# Mutations in an antibody Fv designed against a molybdopterin synthase sulfur carrier subunit

The target was the molybdopterin synthase sulfur carrier subunit from Pseudomonadota.

Target sequence: MMRILFFGPVADRVKMRETQVEFNAGMTLHDVIARLGVQHPGAFSIVSFIAVNQVQIHDRQMVLNDNDEIAFMAKFSGG

Starting Fv, numbered sequentially along each chain: VH: QVQLVESGPGLVQPSQSLSITCTVSGFSGTIKSLHWVRQSPGKGLEWLGVILEESYALYNAAFISRLSITKDNSKSQVFFKMNSLQPNDTAVYYCDRSSGVDVGLDYWGQGTLVTVSA VL: DVLMTQSPLSLPVSLGDQASISCRSSQTLLDDDGDNGLEWYLQKPGQSPKLLIYKGSNRYYGVPDRFSGSGSGTDFTLKISRVEAEDLGVYYCFQAHNGVRTFGGGTKLEIK

Folding the sequences together gives this model.
Amino acid sequence: MMRILFFGPVADRVKMRETQVEFNAGMTLHDVIARLGVQHPGAFSIVSFIAVNQVQIHDRQMVLNDNDEIAFMAKFSGG
Amino acid sequence: QVQLVESGPGLVQPSQSLSITCTVSGFSGTIKSLHWVRQSPGKGLEWLGVILEESYALYNAAFISRLSITKDNSKSQVFFKMNSLQPNDTAVYYCDRSSGVDVGLDYWGQGTLVTVSA
Amino acid sequence: DVLMTQSPLSLPVSLGDQASISCRSSQTLLDDDGDNGLEWYLQKPGQSPKLLIYKGSNRYYGVPDRFSGSGSGTDFTLKISRVEAEDLGVYYCFQAHNGVRTFGGGTKLEIK
């Protein structure tokens, strides 16, 4: 299982702070974004930062590992 | 008025850990997003990471293996801990706050100099 | 990481001159809302950096209107229409578009 976190306005639109996604070998960040984006299109339209294990990841073709933590957030430059 | 003050050890031996405390005054409640930046002669200004209001930290990838940012809202303090210091980690360390979304880093502490002996 | 390149490294001026400082990023800083994640800071000797410009062109509170930011995407310019003694110091651009934020190398504005 992979741990999925939502923050700020993204969490507000998804109406949850945390969920889980089943891990399958070869799964990429793109695969997770696509799956969750279908379920929550209004929330994922405002996602501007994605972190894997607390580091921002730009490469959506990044291959994921079991138990990875993926955080989705909008802009966060202030409070 | 809001003020940020960094408190650190000054001198650190090679391979030791660095701990810096950022104290936020003139503000009550949950600490908003707070950033850490350092400035060194060799690398200029470097962004190190941020701790969000939700207490979730994001890091510069170059530092993730040895950096931890945490906070204590009841003390209005943010804690910076970096392991395995080297002489090139000698820098002035700043904590910074943004007053709003997309406004930039408009509140800076005075900085604290950390010297790692050669 | 996004590389931020400033030019010139040193800019000698006379008081009252116009000054122009360039910042170039290795990736576009333009977001989907049409905003640029580009900021300008001034650091005077012995002081912390101070925010001047955010979103590429917006002056921060209290910044004189002789400072103007322009550009979009990868090329940005800070202009000072009439340099005053209080404007001297090192200017930094800073990208806040992506989560790993980066600074330019600085441009020292100094008297001839």

All structures and binding outcomes described here were computed by a prediction model, not measured.

## VH S33N/L52W

This candidate underperformed the starting design in silico. In CDR-H2, W52 lay against target F76 as the leucine had, and N33 in CDR-H1 made firmer contact with the same ring. However, VH V50 and L58 lost F76, and VH Y56 lost its hydrogen bond to target E69. The bulky indole may have displaced its neighbours, although both mutations could have contributed.

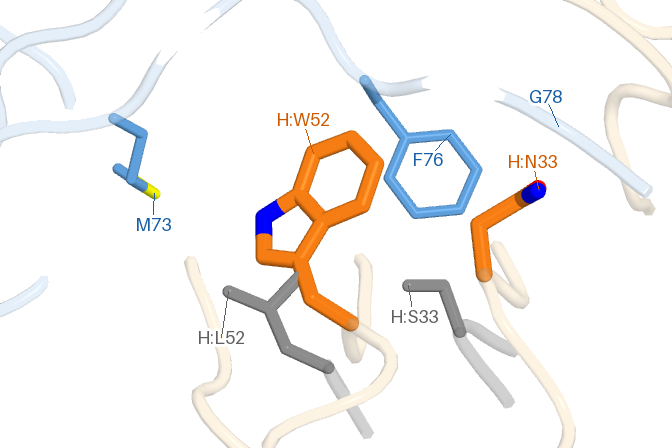
VH L52W/S33N near target M73, F76 and G78, with old side chains gray, new ones orange and target residues blue. Here and below, any dashes link polar atoms that lie close in one sampled model; some don't hold up in repeat predictions, and the text doesn't count them.

## VH V103F

Predicted binding was essentially unchanged. The CDR-H3 valine had no stable contact with the target, and phenylalanine only grazed target G78, so the added hydrophobic surface apparently found little to cover.

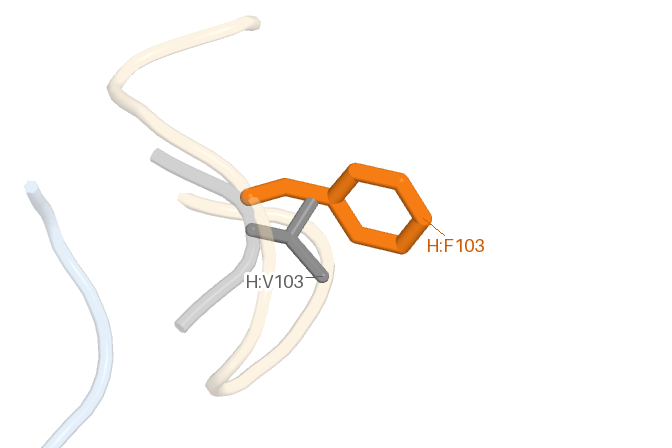
VH V103F, with no target residue near enough to be drawn.

## VH Y56M/VL D35Y/VL V100Y

Together these mutations were predicted to impair binding. VH Y56, in CDR-H2, had lain across target L5, F7, Q54, E69 and A71 and hydrogen-bonded to E69. Methionine, lacking both ring and hydroxyl, retained only F7, Q54 and A71. VL Y35 settled against target K75, while VL Y100 merely brushed target Q56 and H58. The loss at VH 56 seemed the likeliest cause.

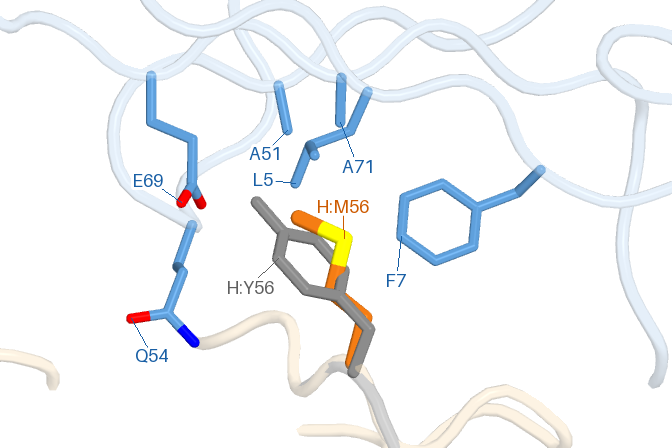
VH Y56M among target L5, F7, A51, Q54, E69 and A71.

## VH Y56H

Histidine also gave weaker predicted binding. It kept target F7 and Q54 but lost L5, A71 and E69, including the hydrogen bond. An aromatic ring alone was therefore insufficient; tyrosine probably suited the site because it covered the nonpolar patch and also reached the carboxylate with its hydroxyl.

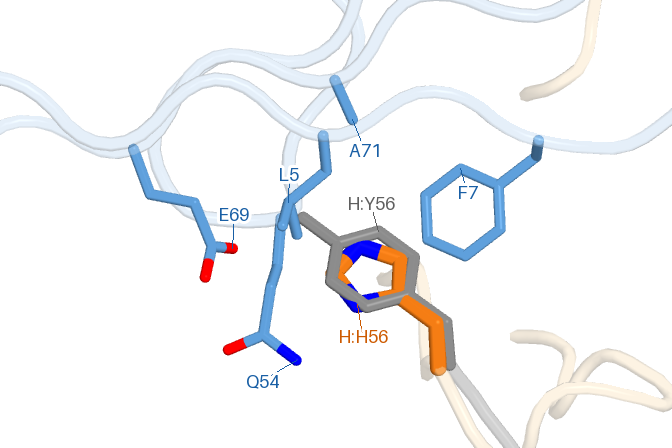
VH Y56H beside target L5, F7, Q54, E69 and A71.

## VH Y56R/G100T

This pair underperformed severely in silico, and the complex could not be modelled reliably. Arginine would have brought a charge to the tyrosine's partly hydrophobic site. Threonine may have restricted CDR-H3, where the glycine backbone had hydrogen-bonded to that of target G78. Their effects could not be separated.

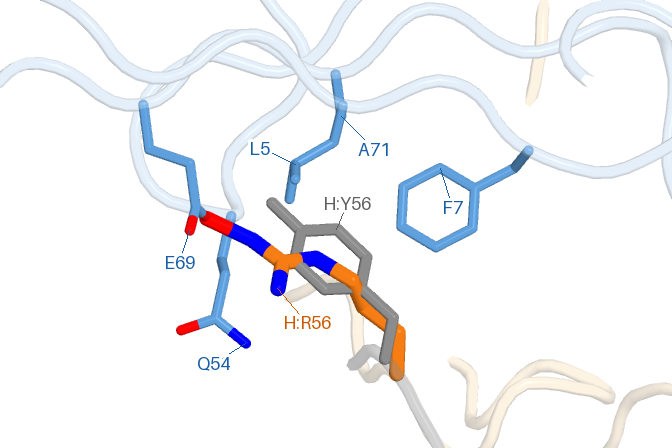
VH Y56R with target L5, F7, Q54, E69 and A71.

## VH S33N

Alone, this mutation left predicted binding about the same. Serine had skimmed target F76 and G78, and asparagine skimmed F76 and S77. The earlier loss with VH S33N/L52W thus probably arose from the tryptophan or from the combination.

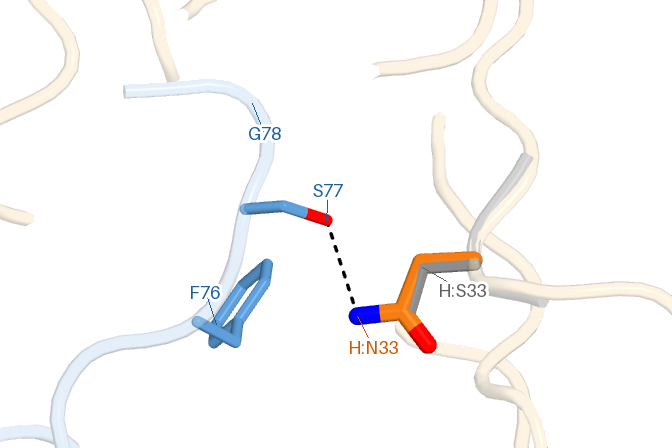
VH S33N near target F76, S77 and G78.

## VH Y56I/A57T

Predicted binding was much weaker, with no dependable placement of the Fv. Isoleucine could supply neither the tyrosine's flat face nor its bond to target E69. Adjacent β-branched residues might also have strained CDR-H2, where the A57 backbone had hydrogen-bonded to target Q54.

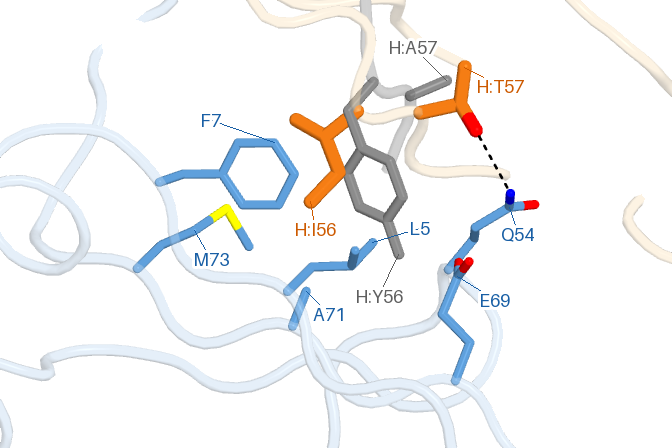
VH Y56I/A57T with target L5, F7, Q54, E69, A71 and M73.

## VL A96S/N98R

These CDR-L3 mutations outperformed the starting design in silico and became the running best. Asparagine had simply rested against target H58, whereas the longer arginine also hydrogen-bonded to it. Serine lightly touched target F49, G78 and G79, where alanine had made no lasting contact. VH L52 gained target M73 and VH D102 gained packing with K75, while VL G99 lost its backbone bond to target Q56. The H58 bond was a plausible source of the gain, though neither mutation was tested alone.

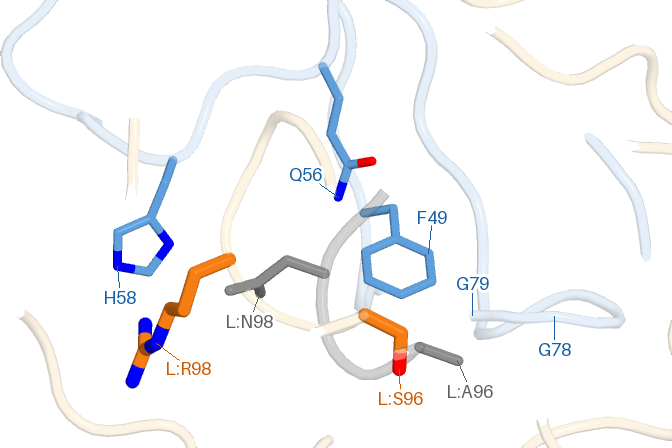
VL N98R/A96S near target F49, Q56, H58, G78 and G79.

## VH Y59D/D102W

The pair was predicted to impair binding greatly, and no credible complex emerged. Y59 in CDR-H2 had packed against target Q54 and shared a backbone hydrogen bond with it, while D102 in CDR-H3 had formed a salt bridge with target K75. Loss of the ring, loss of the charge or the bulk of tryptophan could each have been responsible.

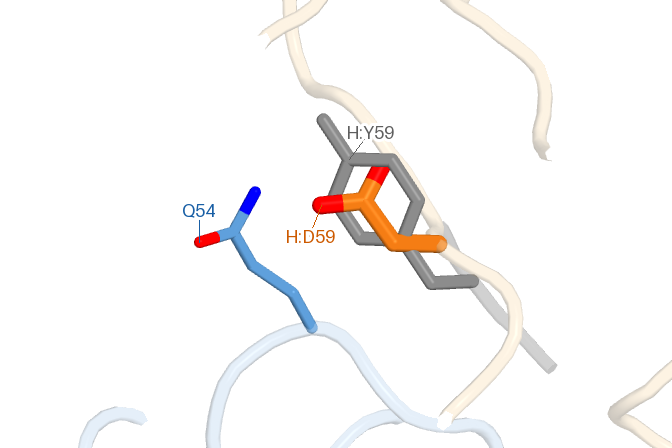
VH Y59D beside target Q54.

## VL V100P

Proline was predicted to improve binding and was carried into the running best. Valine had only grazed target Q56, and proline made no persistent contact, so the effect appeared indirect. The backbone of VL G99 regained its bond to target Q56, VL R101 exchanged a bond to Q56 for one to the G78 backbone, and VH G100 also bonded to G78. By restricting backbone rotation, proline may have held CDR-L3 in a favorable shape.

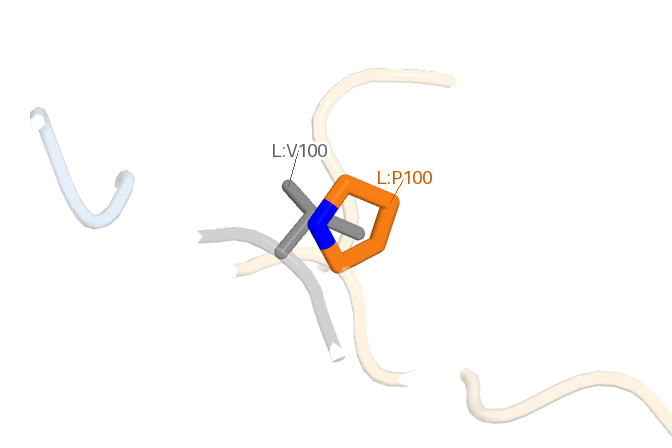
VL V100P, with no target residue close enough to be shown.

## VH S98A

This candidate performed on a par with the running best in silico. Alanine preserved the CDR-H3 contact with target S77 but lost the serine's hydrogen bond to the G78 backbone, and VH H35 no longer packed against G78. The hydroxyl appeared dispensable.

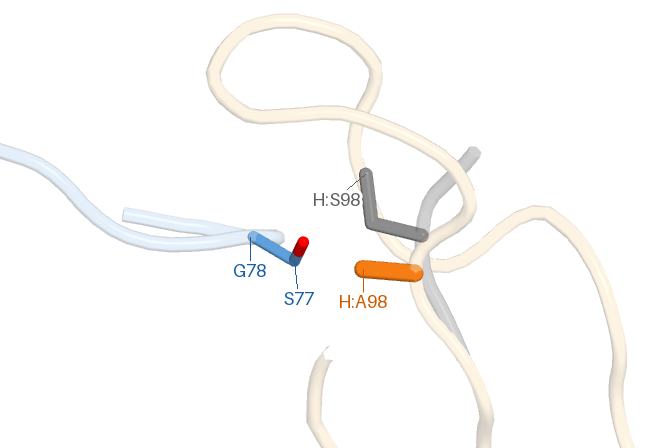
VH S98A beside target S77 and G78.

## VH E54S/VL R101Y

No clear change in predicted binding followed. In CDR-H2, serine kept target F7 but lost the glutamate's bond to the G8 backbone. In CDR-L3, tyrosine lay against target G79, replacing the arginine's contacts with F76 and the G78 backbone. VH H35 gained a bond to the target S77 backbone as VH G100 lost its bond to G78, so gains and losses may have cancelled.

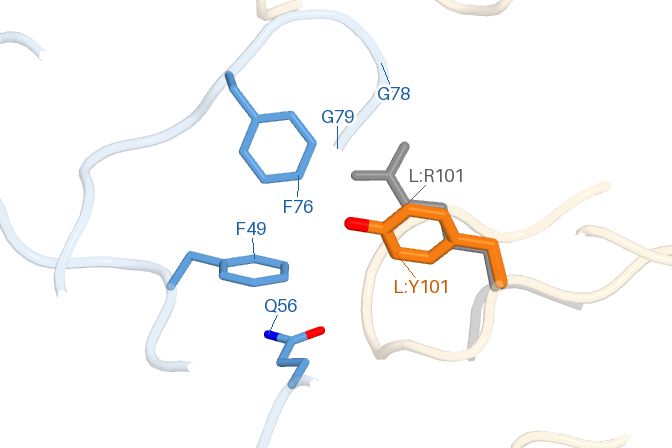
VL R101Y among target F49, Q56, F76, G78 and G79.

## VL D31S

Predicted binding held level. The CDR-L1 aspartate had formed a salt bridge with target K75, and serine made no sustained contact. Nearby VL D33, which could also pair with K75, may have made that bridge redundant.

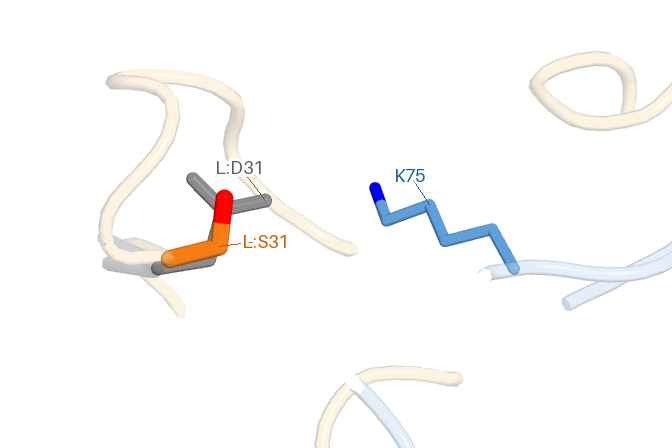
VL D31S near target K75.

## VH S33P/VH S98A/VL R101F

Predicted binding was stronger, and all three mutations entered the running best. VH P33 touched target S77 more lightly than serine had, and VH A98 kept S77 without bonding to G78. VL F101 gave up the arginine's contacts with target F76 and G78 to rest on G79, where the absence of a side chain could let a ring approach the backbone. VH H35 gained a bond to the target S77 backbone, while the VH G100 bond to G78 and the VL D33 salt bridge to K75 disappeared.

Because S98A alone had been neutral, the gain probably involved a stiffer CDR-H1, the phenylalanine or the combination.

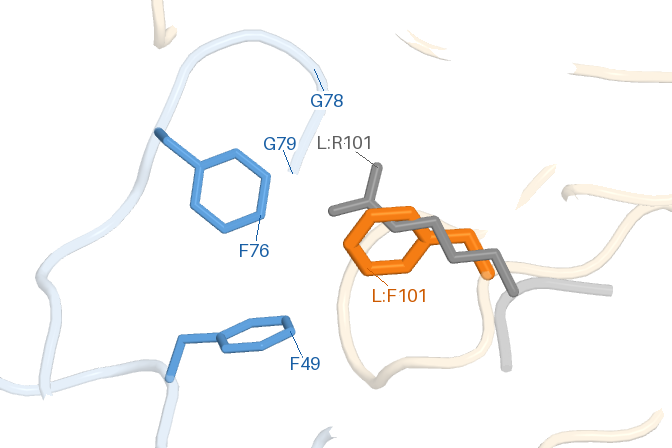
VL R101F among target F49, F76, G78 and G79.

## VH V103I/VL D35N

This candidate matched the running best in silico. Isoleucine lost the valine's marginal contact with target G78, and neither residue at VL 35 engaged the target, consistent with both positions being peripheral.

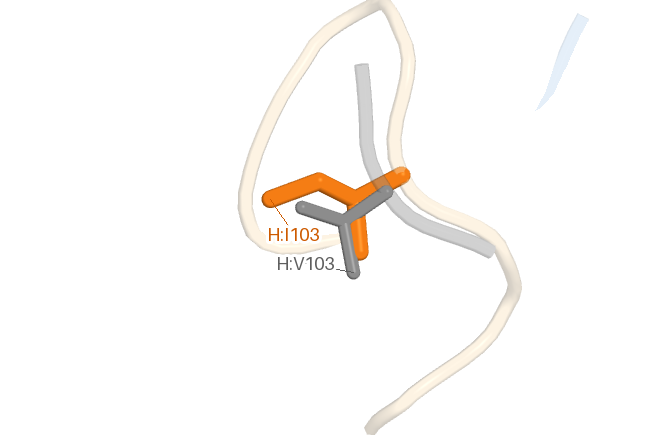
VH V103I, with no target residue within drawing range.

## VL R98N/F101R

Restoring these two starting residues was predicted to impair binding. Asparagine still touched target H58 but made no hydrogen bond, and the VL G99 backbone also lost its bond to H58. R101 left target G79 for Q56, F76 and G78, while VH L58 lost target F49. The arginine's recovered hydrogen bonds evidently did not compensate, which supported R98 and F101 as a pair without ranking them.

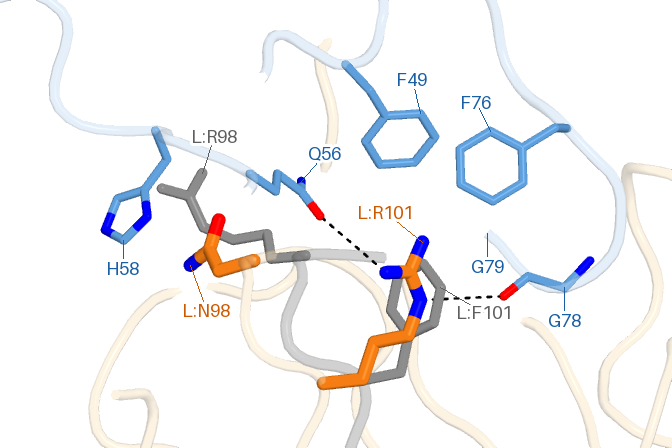
VL F101R/R98N near target F49, Q56, H58, F76, G78 and G79.

## VH E54H/VL R98Y

This candidate underperformed by a wide margin in silico. Histidine kept target F7 but lost the bond to the G8 backbone, and tyrosine rested on target H58 without hydrogen bonding. VH Y56 also lost its packing against target E69 and gained M73. Earlier candidates had lacked the G8 or H58 bond at less cost, so those losses did not fully explain the drop.

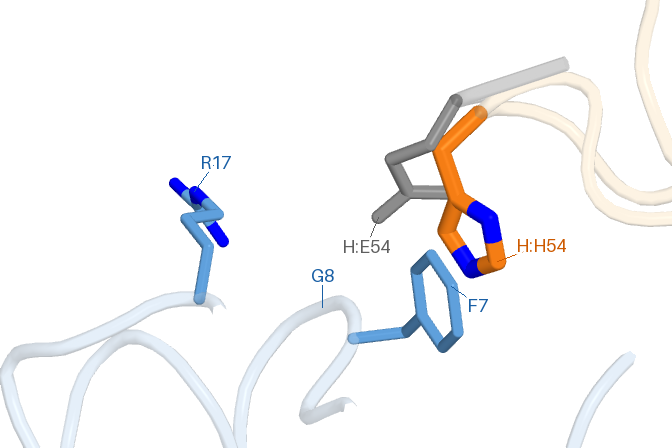
VH E54H near target F7, G8 and R17.

## VL G37K

Lysine made little difference to predicted binding and was not retained. It brushed target G79 from a CDR-L1 position that had made no stable contact. VL D33 regained its salt bridge to target K75 and VL F101 reached F49, without evident benefit.

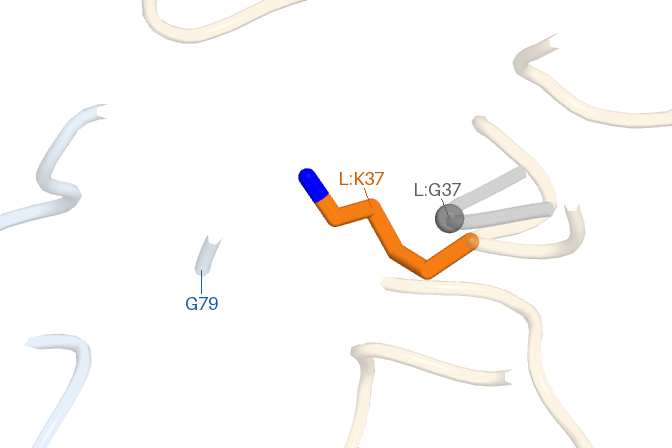
VL G37K beside target G79.

## The resulting design and the target's preferences

The best design overall carried VH S33P/S98A and VL A96S/N98R/V100P/R101F. Its predicted binding was much stronger than that of the starting Fv, and its interface was modelled with confidence.

Final Fv: VH: QVQLVESGPGLVQPSQSLSITCTVSGFSGTIKPLHWVRQSPGKGLEWLGVILEESYALYNAAFISRLSITKDNSKSQVFFKMNSLQPNDTAVYYCDRASGVDVGLDYWGQGTLVTVSA VL: DVLMTQSPLSLPVSLGDQASISCRSSQTLLDDDGDNGLEWYLQKPGQSPKLLIYKGSNRYYGVPDRFSGSGSGTDFTLKISRVEAEDLGVYYCFQSHRGPFTFGGGTKLEIK

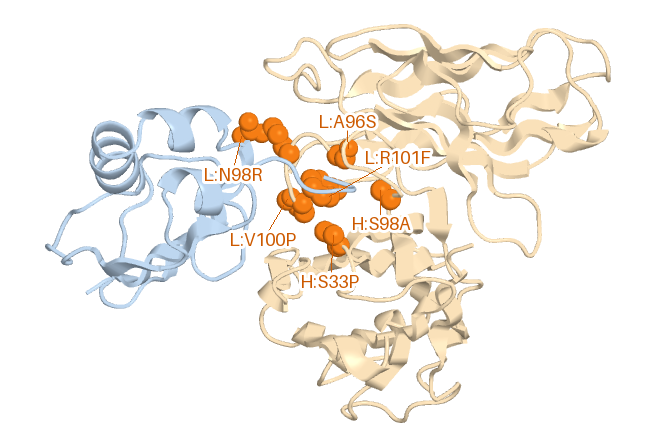
The final complex, with the target pale blue, the binder pale orange and side chains that differ from the start as orange spheres.

The predictions favored a binder anchored by CDR-H2. VH 56 called for tyrosine, spanning target L5, F7, Q54 and A71 and bonding to E69; every candidate that replaced it underperformed. Aliphatic VH V50, L52 and L58 surrounded target F76, while the backbones of VH A57 and Y59 held target Q54.

In CDR-L3, the predictions favored a long hydrogen-bond donor, arginine, at VL 98 facing target H58, proline at VL 100 and phenylalanine at VL 101 against target G79. Only the proline's benefit was shown in isolation. Near target S77, VH H35 bonded to the backbone and a small residue sufficed at VH 98, whereas extra bulk at VH 103 and the VL D31 salt bridge to target K75 added little.

Besides replacement of VH Y56, the predictions argued against tryptophan at VH 52 and the combinations VH Y59D/D102W and VH E54H/VL R98Y, although individual responsibility within those candidates remained uncertain.